Target, a DUF433 domain-containing protein (possibly a single domain of it) from Candidatus Sulfopaludibacter sp. SbA4: MIEMPTDPCIEIRNQGYYLAGSRISLDSVAYALKRGQTVEEILEDFPVIENRQRLEGAIAFIQAHPVEVDAYLAEQAERYEELRKQNPPSPELLERIRRYRESKGLKSA

Starting binder, a nanobody: QVQLQESGGGLVQPGGSLRLSCAASGTGGLSFFAGWYRQAPGKERELVASISTGGSTYYAESVEGRFTISRDNVKNTLYLQMNSLKPEDTAMYYCRDLISGSWGQGTQVTVSS

Backbone model:
């Protein structure tokens, strides 16, 4: 895992970097920003981020450490793909997801 | 302060190509995420594509496979290569710094016979 500079708004845990005091990963914030979401939209989507200052601090961290953050996000994406190859979804699981989505009208995330 | 200036718009036939450019000037240049939006008459602005400093991209479903976003971090310039253009791509195209929220003034793209 890429080591990044320390920051009071960011907390390292077993599988990556998170907003301090929450379960929201730095990855989730970065993906939301990449899709063009504002701070308000992110807070609406992730209500467990109860501290706006923590979110704004995480965004400032991303802006201040672009090389490290890009490398970290690429490493996490590569790691996720490797785990997916080792543990592909079963046909039964895929069928349950398909039926569930049809019955509820839910959008893909 | 970041200032954004688009260029490269114009009139093109369906199936044609255009390359948009966005020059960023001012302190720091382009932020970690930058992108292209478009707004057709009577519609809201929509994100077309975005890109990180290191090249991680996002594309709207309507343009994926036809448009390519890129950036030059030395020149602080954002690009949008638009291929296989359709009449529904007709819009004002805007460059945006997705961290600071700054907008360019826009460049018109018109796809018509």
């Amino acid at each position: 895992m890429i080591e990044m500079p320390t920051d009071p708004c960011i907390e390292i845990r077993n599988q990556g970097y998170y907003l301090a005091g929450s379960r929201i990963s730095l990855d989730s914030v970065a993906y939301a920003l990449k899709r063009g979401q504002t701070v308000e939209e992110i807070l609406e989507d992730f209500p467990v981020i109860e501290n706006r200052q923590r979110l704004e601090g995480a965004i400032a961290f991303i802006q201040a450490h672009p090389v490290e953050v890009d490398a970290y996000l690429a490493e996490q994406a590569e790691r996720y793909e490797e785990l997916r190859k080792q543990n592909p979804p079963s046909p039964e699981l895929l069928e349950r997801i398909r039926r569930y989505r049809e019955s509820k009208g839910l959008k893909s995330a | 302060q970041v200032q954004l200036q688009e260029s490269g718009g114009g009139l093109v036939q369906p199936g044609g190509s255009l390359r948009l450019s966005c020059a960023a000037s001012g302190t720091g240049g382009l932020s970690f995420f930058a992108g292209w939006y478009r707004q057709a008459p009577g519609k809201e602005r929509e994100l077309v594509a975005s890109i990180s400093t290191g090249g991680s991209t996002y594309y709207a479903e309507s343009v994926e496979g036809r448009f390519t976003i890129s950036r030059d971090n030395v020149k602080n310039t954002l690009y949008l290569q638009m291929n296989s253009l359709k009449p529904e791509d007709t819009a004002m195209y805007y460059c945006r710094d997705l961290i600071s929220g700054s907008w360019g003034q826009g460049t018109q793209v018109t796809v018509s016979s």

The site was mostly helical. One face, formed by target A30, L33, K34 and R35, met binder F33, L47, S50, S56 and Y58. The other, running from target I59 to D70, met binder F32, S52, T53, G54 and I99. Numbering is sequential along each chain and follows no antibody scheme.

All structures and outcomes here were computed, and none was measured. Each variant was built on and compared with the best design so far, called the reference.

## Variant 1: Y58Q

When Y58Q was applied to the binder, predicted binding fell sharply. In CDR2, Y58 had rested against target K34 and R35, whereas glutamine reached only K34. A new backbone hydrogen bond from binder T57 to K34 did not compensate. Lysine and arginine have long stems that pack well against a flat ring, which probably explains the loss.

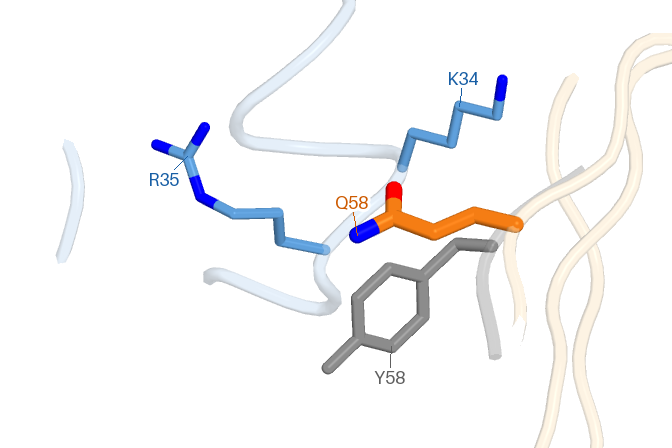
Y58Q beside target K34 and R35, with the old side chain gray, the new one orange and target residues blue. The close-ups each come from a single predicted structure, whose polar contacts are dashed; the text follows the consensus of the predictions, so the two can differ.

## Variant 2: R96H+I99E

The R96H+I99E variant showed much poorer predicted binding. In CDR3, R96 had only grazed target G36, while I99 had packed against target I59. The variant could not be placed reliably on the target. A charge beside I59 may have been costly, but the mutations were not tested separately.

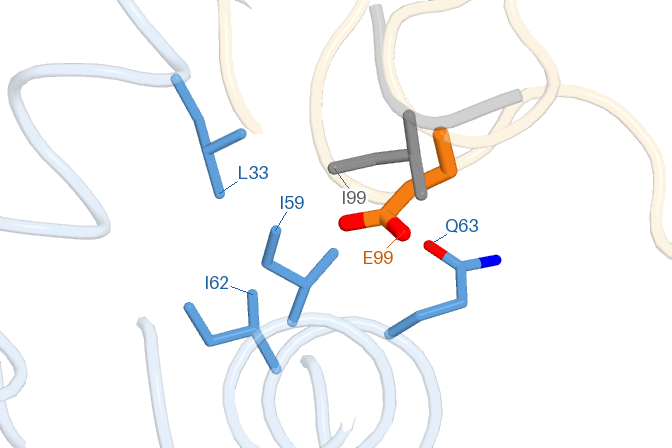
I99E laid onto the reference pose, with target L33, I59, I62 and Q63.

## Variant 3: F33Y+T53L

With F33Y+T53L, the binder's modelled hold loosened greatly, and no dependable pose emerged. F33 in CDR1 had sat against target A30, L33 and K34, and T53 in CDR2 against target P66. An added hydroxyl might suit that largely nonpolar patch around L33 poorly, although the leucine could equally have been responsible.

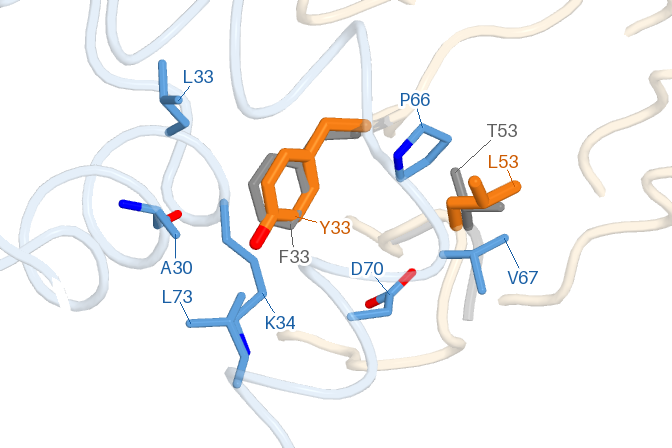
F33Y+T53L laid onto the reference pose, with target A30, L33, K34, P66 and nearby residues.

## Variant 4: Y58W

Y58W was rated a probable gain in binding. Tryptophan kept the packing against target K34 and R35, and binder I99 picked up a contact with target L33. Together with the glutamine result, this suggested that a broad aromatic surface suited these two basic side chains. The variant became the reference.

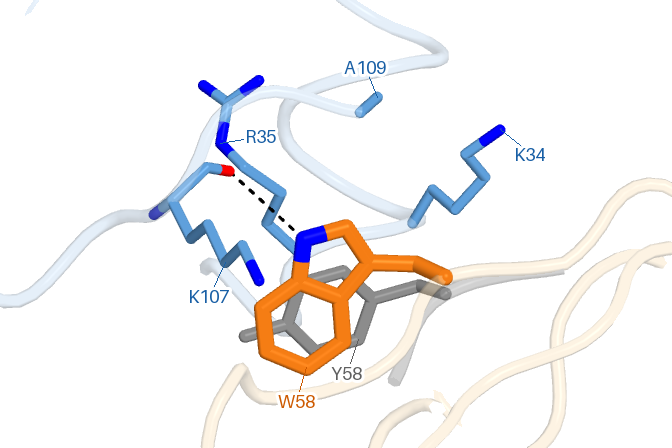
Y58W with target K34, R35, K107 and A109.

## Variant 5: F32N+S50P

Applying F32N+S50P sent predicted binding far down, leaving no trustworthy pose. F32 in CDR1 had nestled among target I62, P66, V69, D70 and L73, with a backbone hydrogen bond to Q63. S50 in CDR2 had hydrogen-bonded to the backbone of target K34. Asparagine offers little nonpolar surface and proline cannot donate a hydrogen bond, so either could have done the damage.

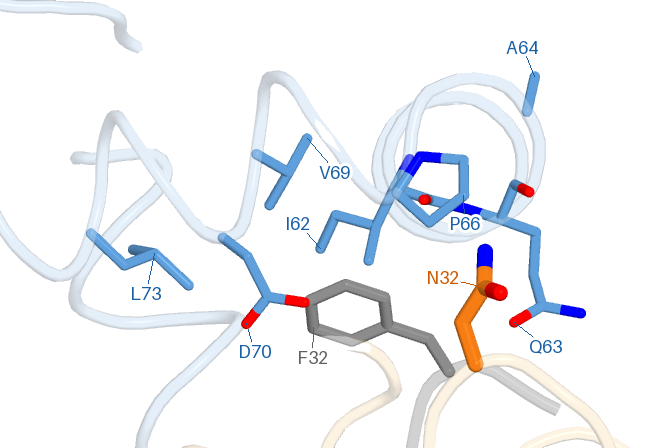
F32N laid onto the reference pose, with target I62, Q63, P66, V69, D70 and nearby residues.

## Variant 6: S56P

The S56P variant showed far weaker modelled binding and had no reliable pose. S56 in CDR2 had made a hydrogen bond to target K34. Proline removes the hydroxyl and also restricts the backbone, so it may have distorted a loop that touched both faces of the site.

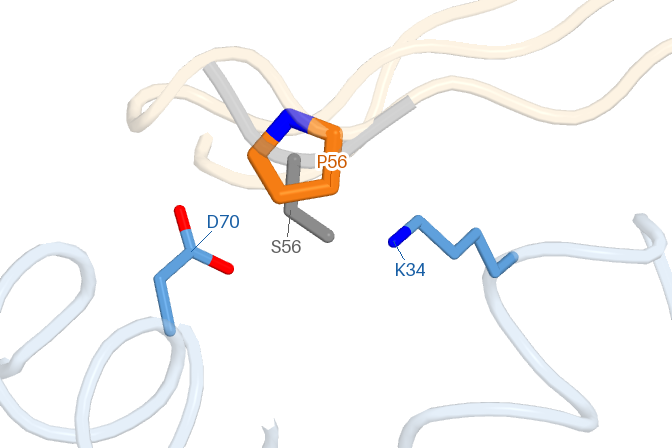
S56P with target K34 and D70.

## Variant 7: S52V+L98E

With S52V+L98E, the predicted grip weakened severely, and the binding position became uncertain. S52 in CDR2 had hydrogen-bonded to target D70, and L98 in CDR3 had leaned on target G36. Valine cannot form that side-chain bond, and glutamate put a charge where a nonpolar contact had been. Their separate effects remained unknown.

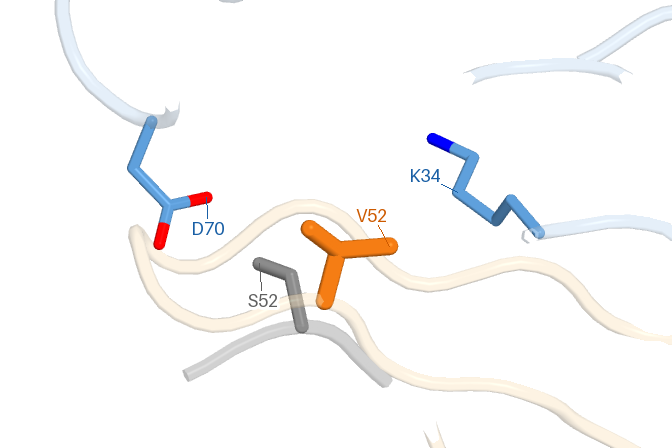
S52V laid onto the reference pose, with target K34 and D70.

## Variant 8: S31G

S31G was judged likely to make a better binder. S31 in CDR1 had hydrogen-bonded to target Q63, which glycine only brushed, and binder I99 lost its contact with target L33. The contacts therefore did not explain the gain. Glycine may have let the loop settle more comfortably. The mutation joined Y58W in the reference.

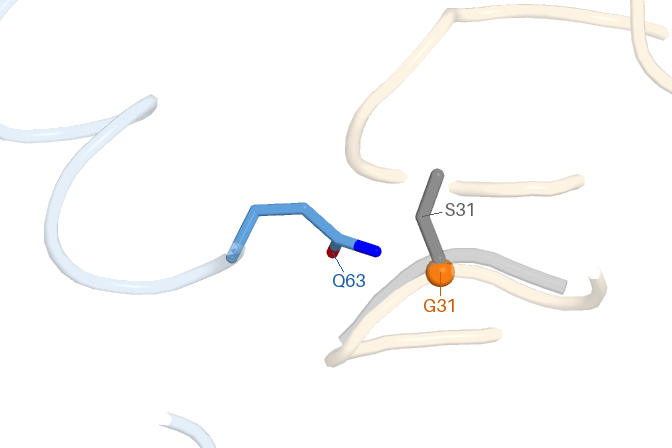
S31G beside target Q63.

## Variant 9: F32Y+T53Y

When F32Y+T53Y was applied, predicted binding went up. Y32 preserved the packing against target I62, P66, V69 and D70 and the backbone bond to Q63, while adding hydrogen bonds to both the backbone and side chain of D70. Y53 covered target V67 as well as P66. Binder S52 lost its own bond to D70.

Tyrosine can cover nonpolar surface while offering a hydroxyl to a polar neighbour, a plausible match for this helix. Neither mutation could be credited alone, and both were carried forward.

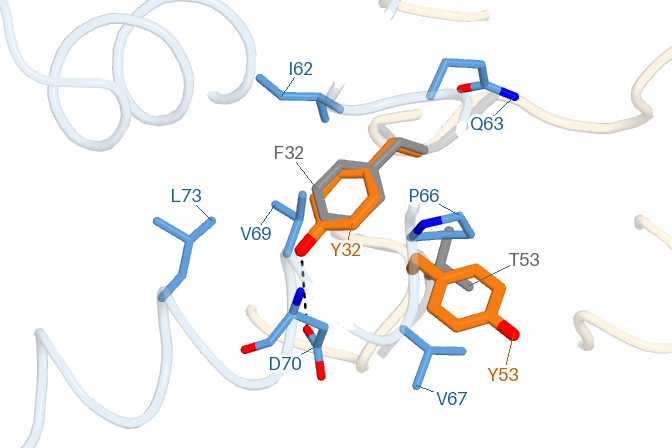
F32Y+T53Y with target I62, Q63, P66, V67, V69, D70 and L73.

## Variant 10: G31R

The G31R variant showed much worse predicted binding, without a credible pose. G31 had made only glancing contact with target Q63. Since serine had been workable here and glycine better, this part of CDR1 appeared to need a small or flexible residue.

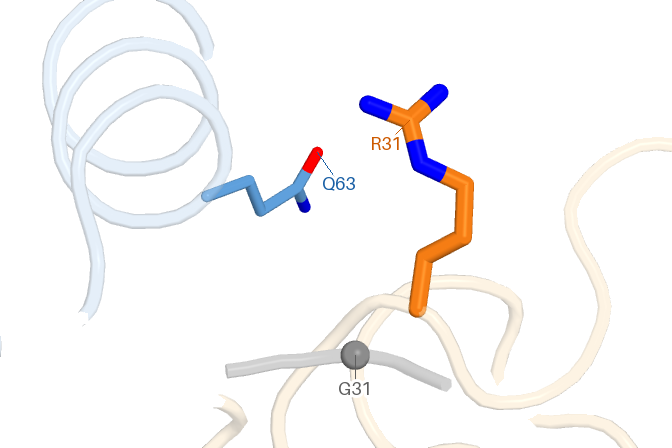
G31R beside target Q63.

## Variant 11: Y32N+W58Y

With Y32N+W58Y, the computed hold slackened drastically, and no pose could be trusted. The mutations removed the ring lying among target I62, P66, V69 and D70 and shrank the one against K34 and R35. Y58 had supported a pose in the starting binder, whereas both variants containing N32 lacked one. That made asparagine the likelier cause, though it was never isolated.

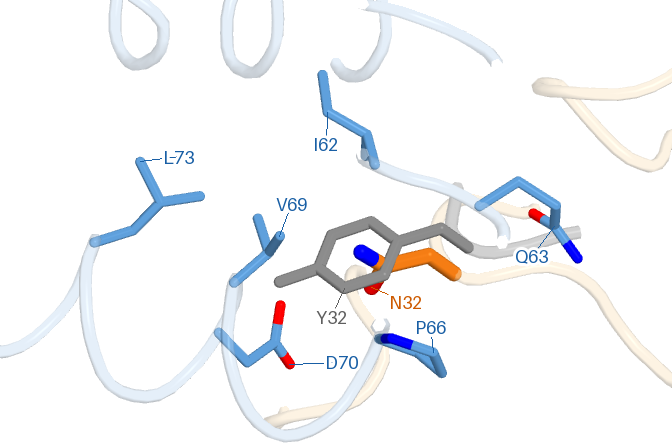
Y32N with target I62, Q63, P66, V69, D70 and L73.

## Variant 12: F33S+T57A

F33S+T57A was rated as probably a far worse binder. Serine gave up the packing of F33 against target A30 and L33 and scarcely reached K34. In CDR2, the backbone hydrogen bond from position 57 to K34 faded to a light touch. Binder S50 and L98 gained packing against K34, but this apparently could not replace what the pair had lost.

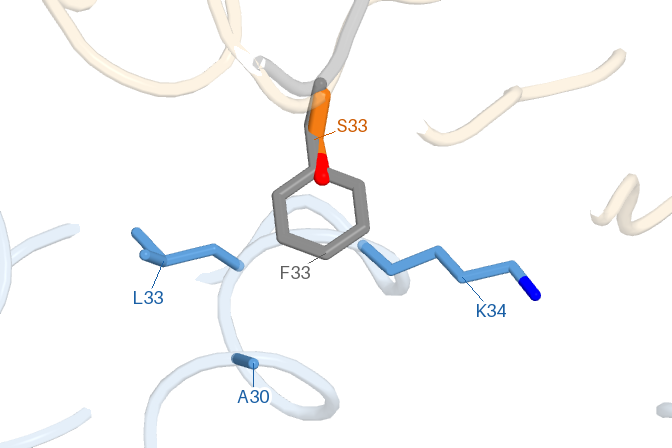
F33S with target A30, L33 and K34.

## Variant 13: L30V+S52P

Once L30V+S52P was applied, expected binding dropped steeply, and the pose became unreliable. L30 in CDR1 had only skimmed target Q63, and S52 by now only skimmed D70. Such faint contacts did not explain the loss. A change in loop shape, perhaps from the proline, was one possibility.

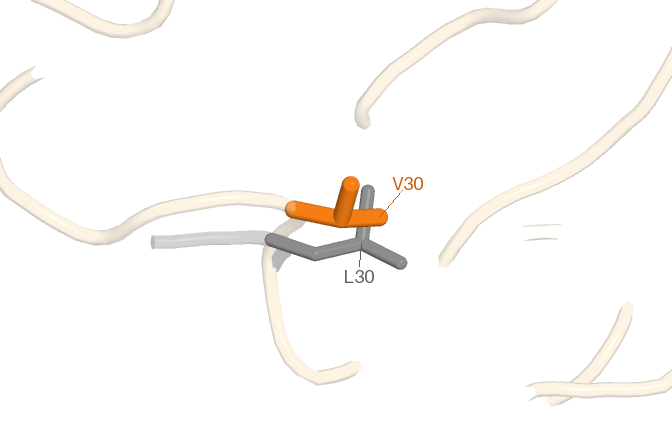
L30V laid onto the reference pose, with no target residue close enough to be drawn.

## Variant 14: Y32E

The Y32E variant showed far poorer predicted binding and could not be positioned with confidence. Y32 had packed against target I62, P66 and V69 and hydrogen-bonded to D70. Glutamate would strip away the ring and bring a negative charge close to that aspartate. This single mutation supported the inference that position 32 needed an aromatic side chain.

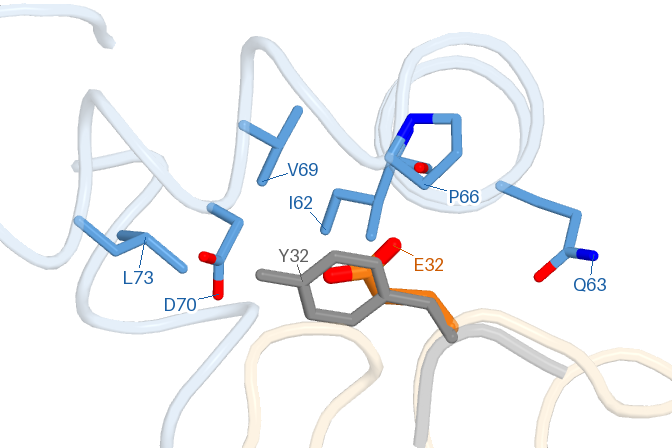
Y32E laid onto the reference pose, with target I62, Q63, P66, V69, D70 and L73.

## Variant 15: S56G

With S56G, the modelled hold was essentially unchanged. The serine's hydrogen bond to target K34 gave way to a marginal contact, so that bond seemed dispensable. The earlier loss with S56P thus more likely reflected proline's rigid backbone. The reference kept S56.

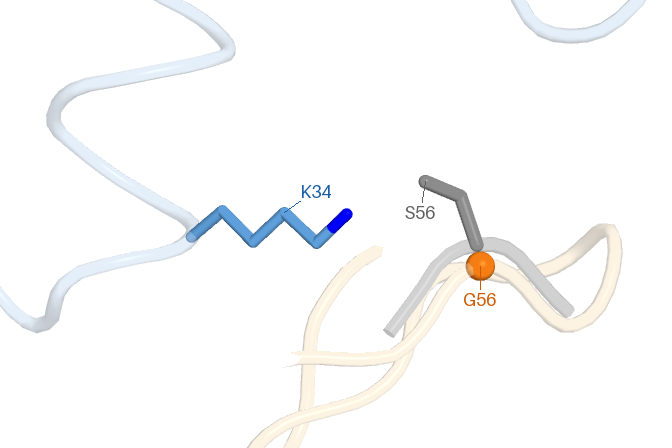
S56G beside target K34.

## Variant 16: Y53F

Y53F was judged a probably neutral change for binding. Phenylalanine covered target P66 and V67 as tyrosine had, suggesting that the hydroxyl at 53 added little. Binder Y32 also lost its bond to the side chain of target D70, at no evident cost. The reference kept Y53.

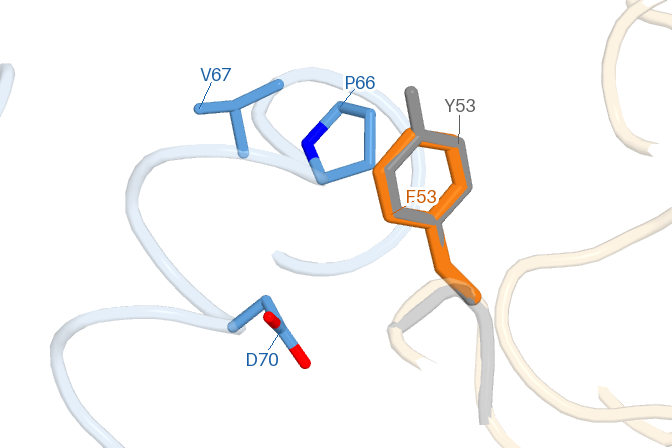
Y53F with target P66, V67 and D70.

## Variant 17: G54Y

When G54Y was applied, predicted binding declined heavily. In CDR2, the backbone of G54 had hydrogen-bonded to target D70. Tyrosine packed against D70 instead, and binder Y53 lost contact with target V67. The bulky side chain probably displaced a turn that had fitted closely against the helix.

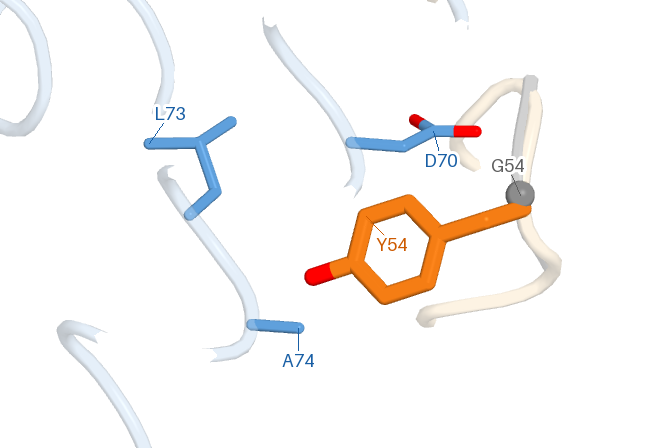
G54Y with target D70, L73 and A74.

## The resulting design

The best design came from variant 9 and carried S31G+F32Y+T53Y+Y58W. It had a confidently modelled interface and was predicted to bind far better than the starting nanobody.

Final sequence: QVQLQESGGGLVQPGGSLRLSCAASGTGGLGYFAGWYRQAPGKERELVASISYGGSTWYAESVEGRFTISRDNVKNTLYLQMNSLKPEDTAMYYCRDLISGSWGQGTQVTVSS

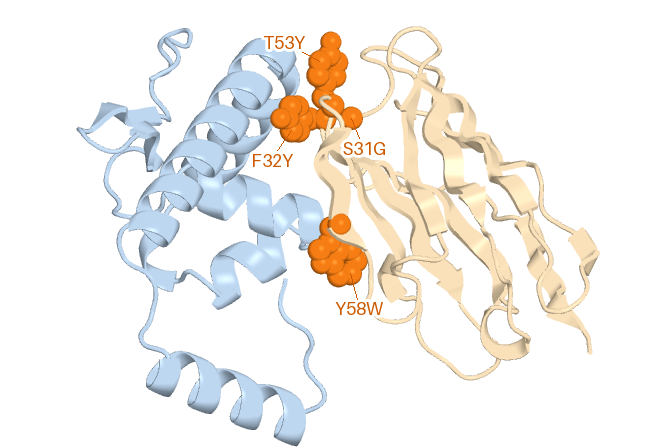
The whole final complex, with the target pale blue, the binder pale orange and side chains that differ from the start as orange spheres.

## What this target wants

The predictions favored aromatic side chains on both faces of the site. On one, binder Y32 lay among target I62, P66, V69 and D70, while tyrosine or phenylalanine at 53 covered P66 and V67. On the other, tryptophan was the best residue tried at 58, against target K34 and R35. F33 packed against A30, L33 and K34, although it was only ever changed alongside another mutation.

Around these rings, the predictions favored small residues: glycine at binder 31 and 54, and serine or glycine at 56. The final model also included hydrogen bonds from binder S50 and T57 to target K34, packing of binder L47 on R35 and I99 on I59 and Q63, and a salt bridge from binder E64 to target K107. None of these was tested alone.

The predictions argued against trading the interface rings for smaller polar or charged residues, adding bulk at 31 or 54, and putting proline into CDR2. Individual side-chain hydrogen bonds could often be spared, so aromatic packing and loop shape appeared to matter more.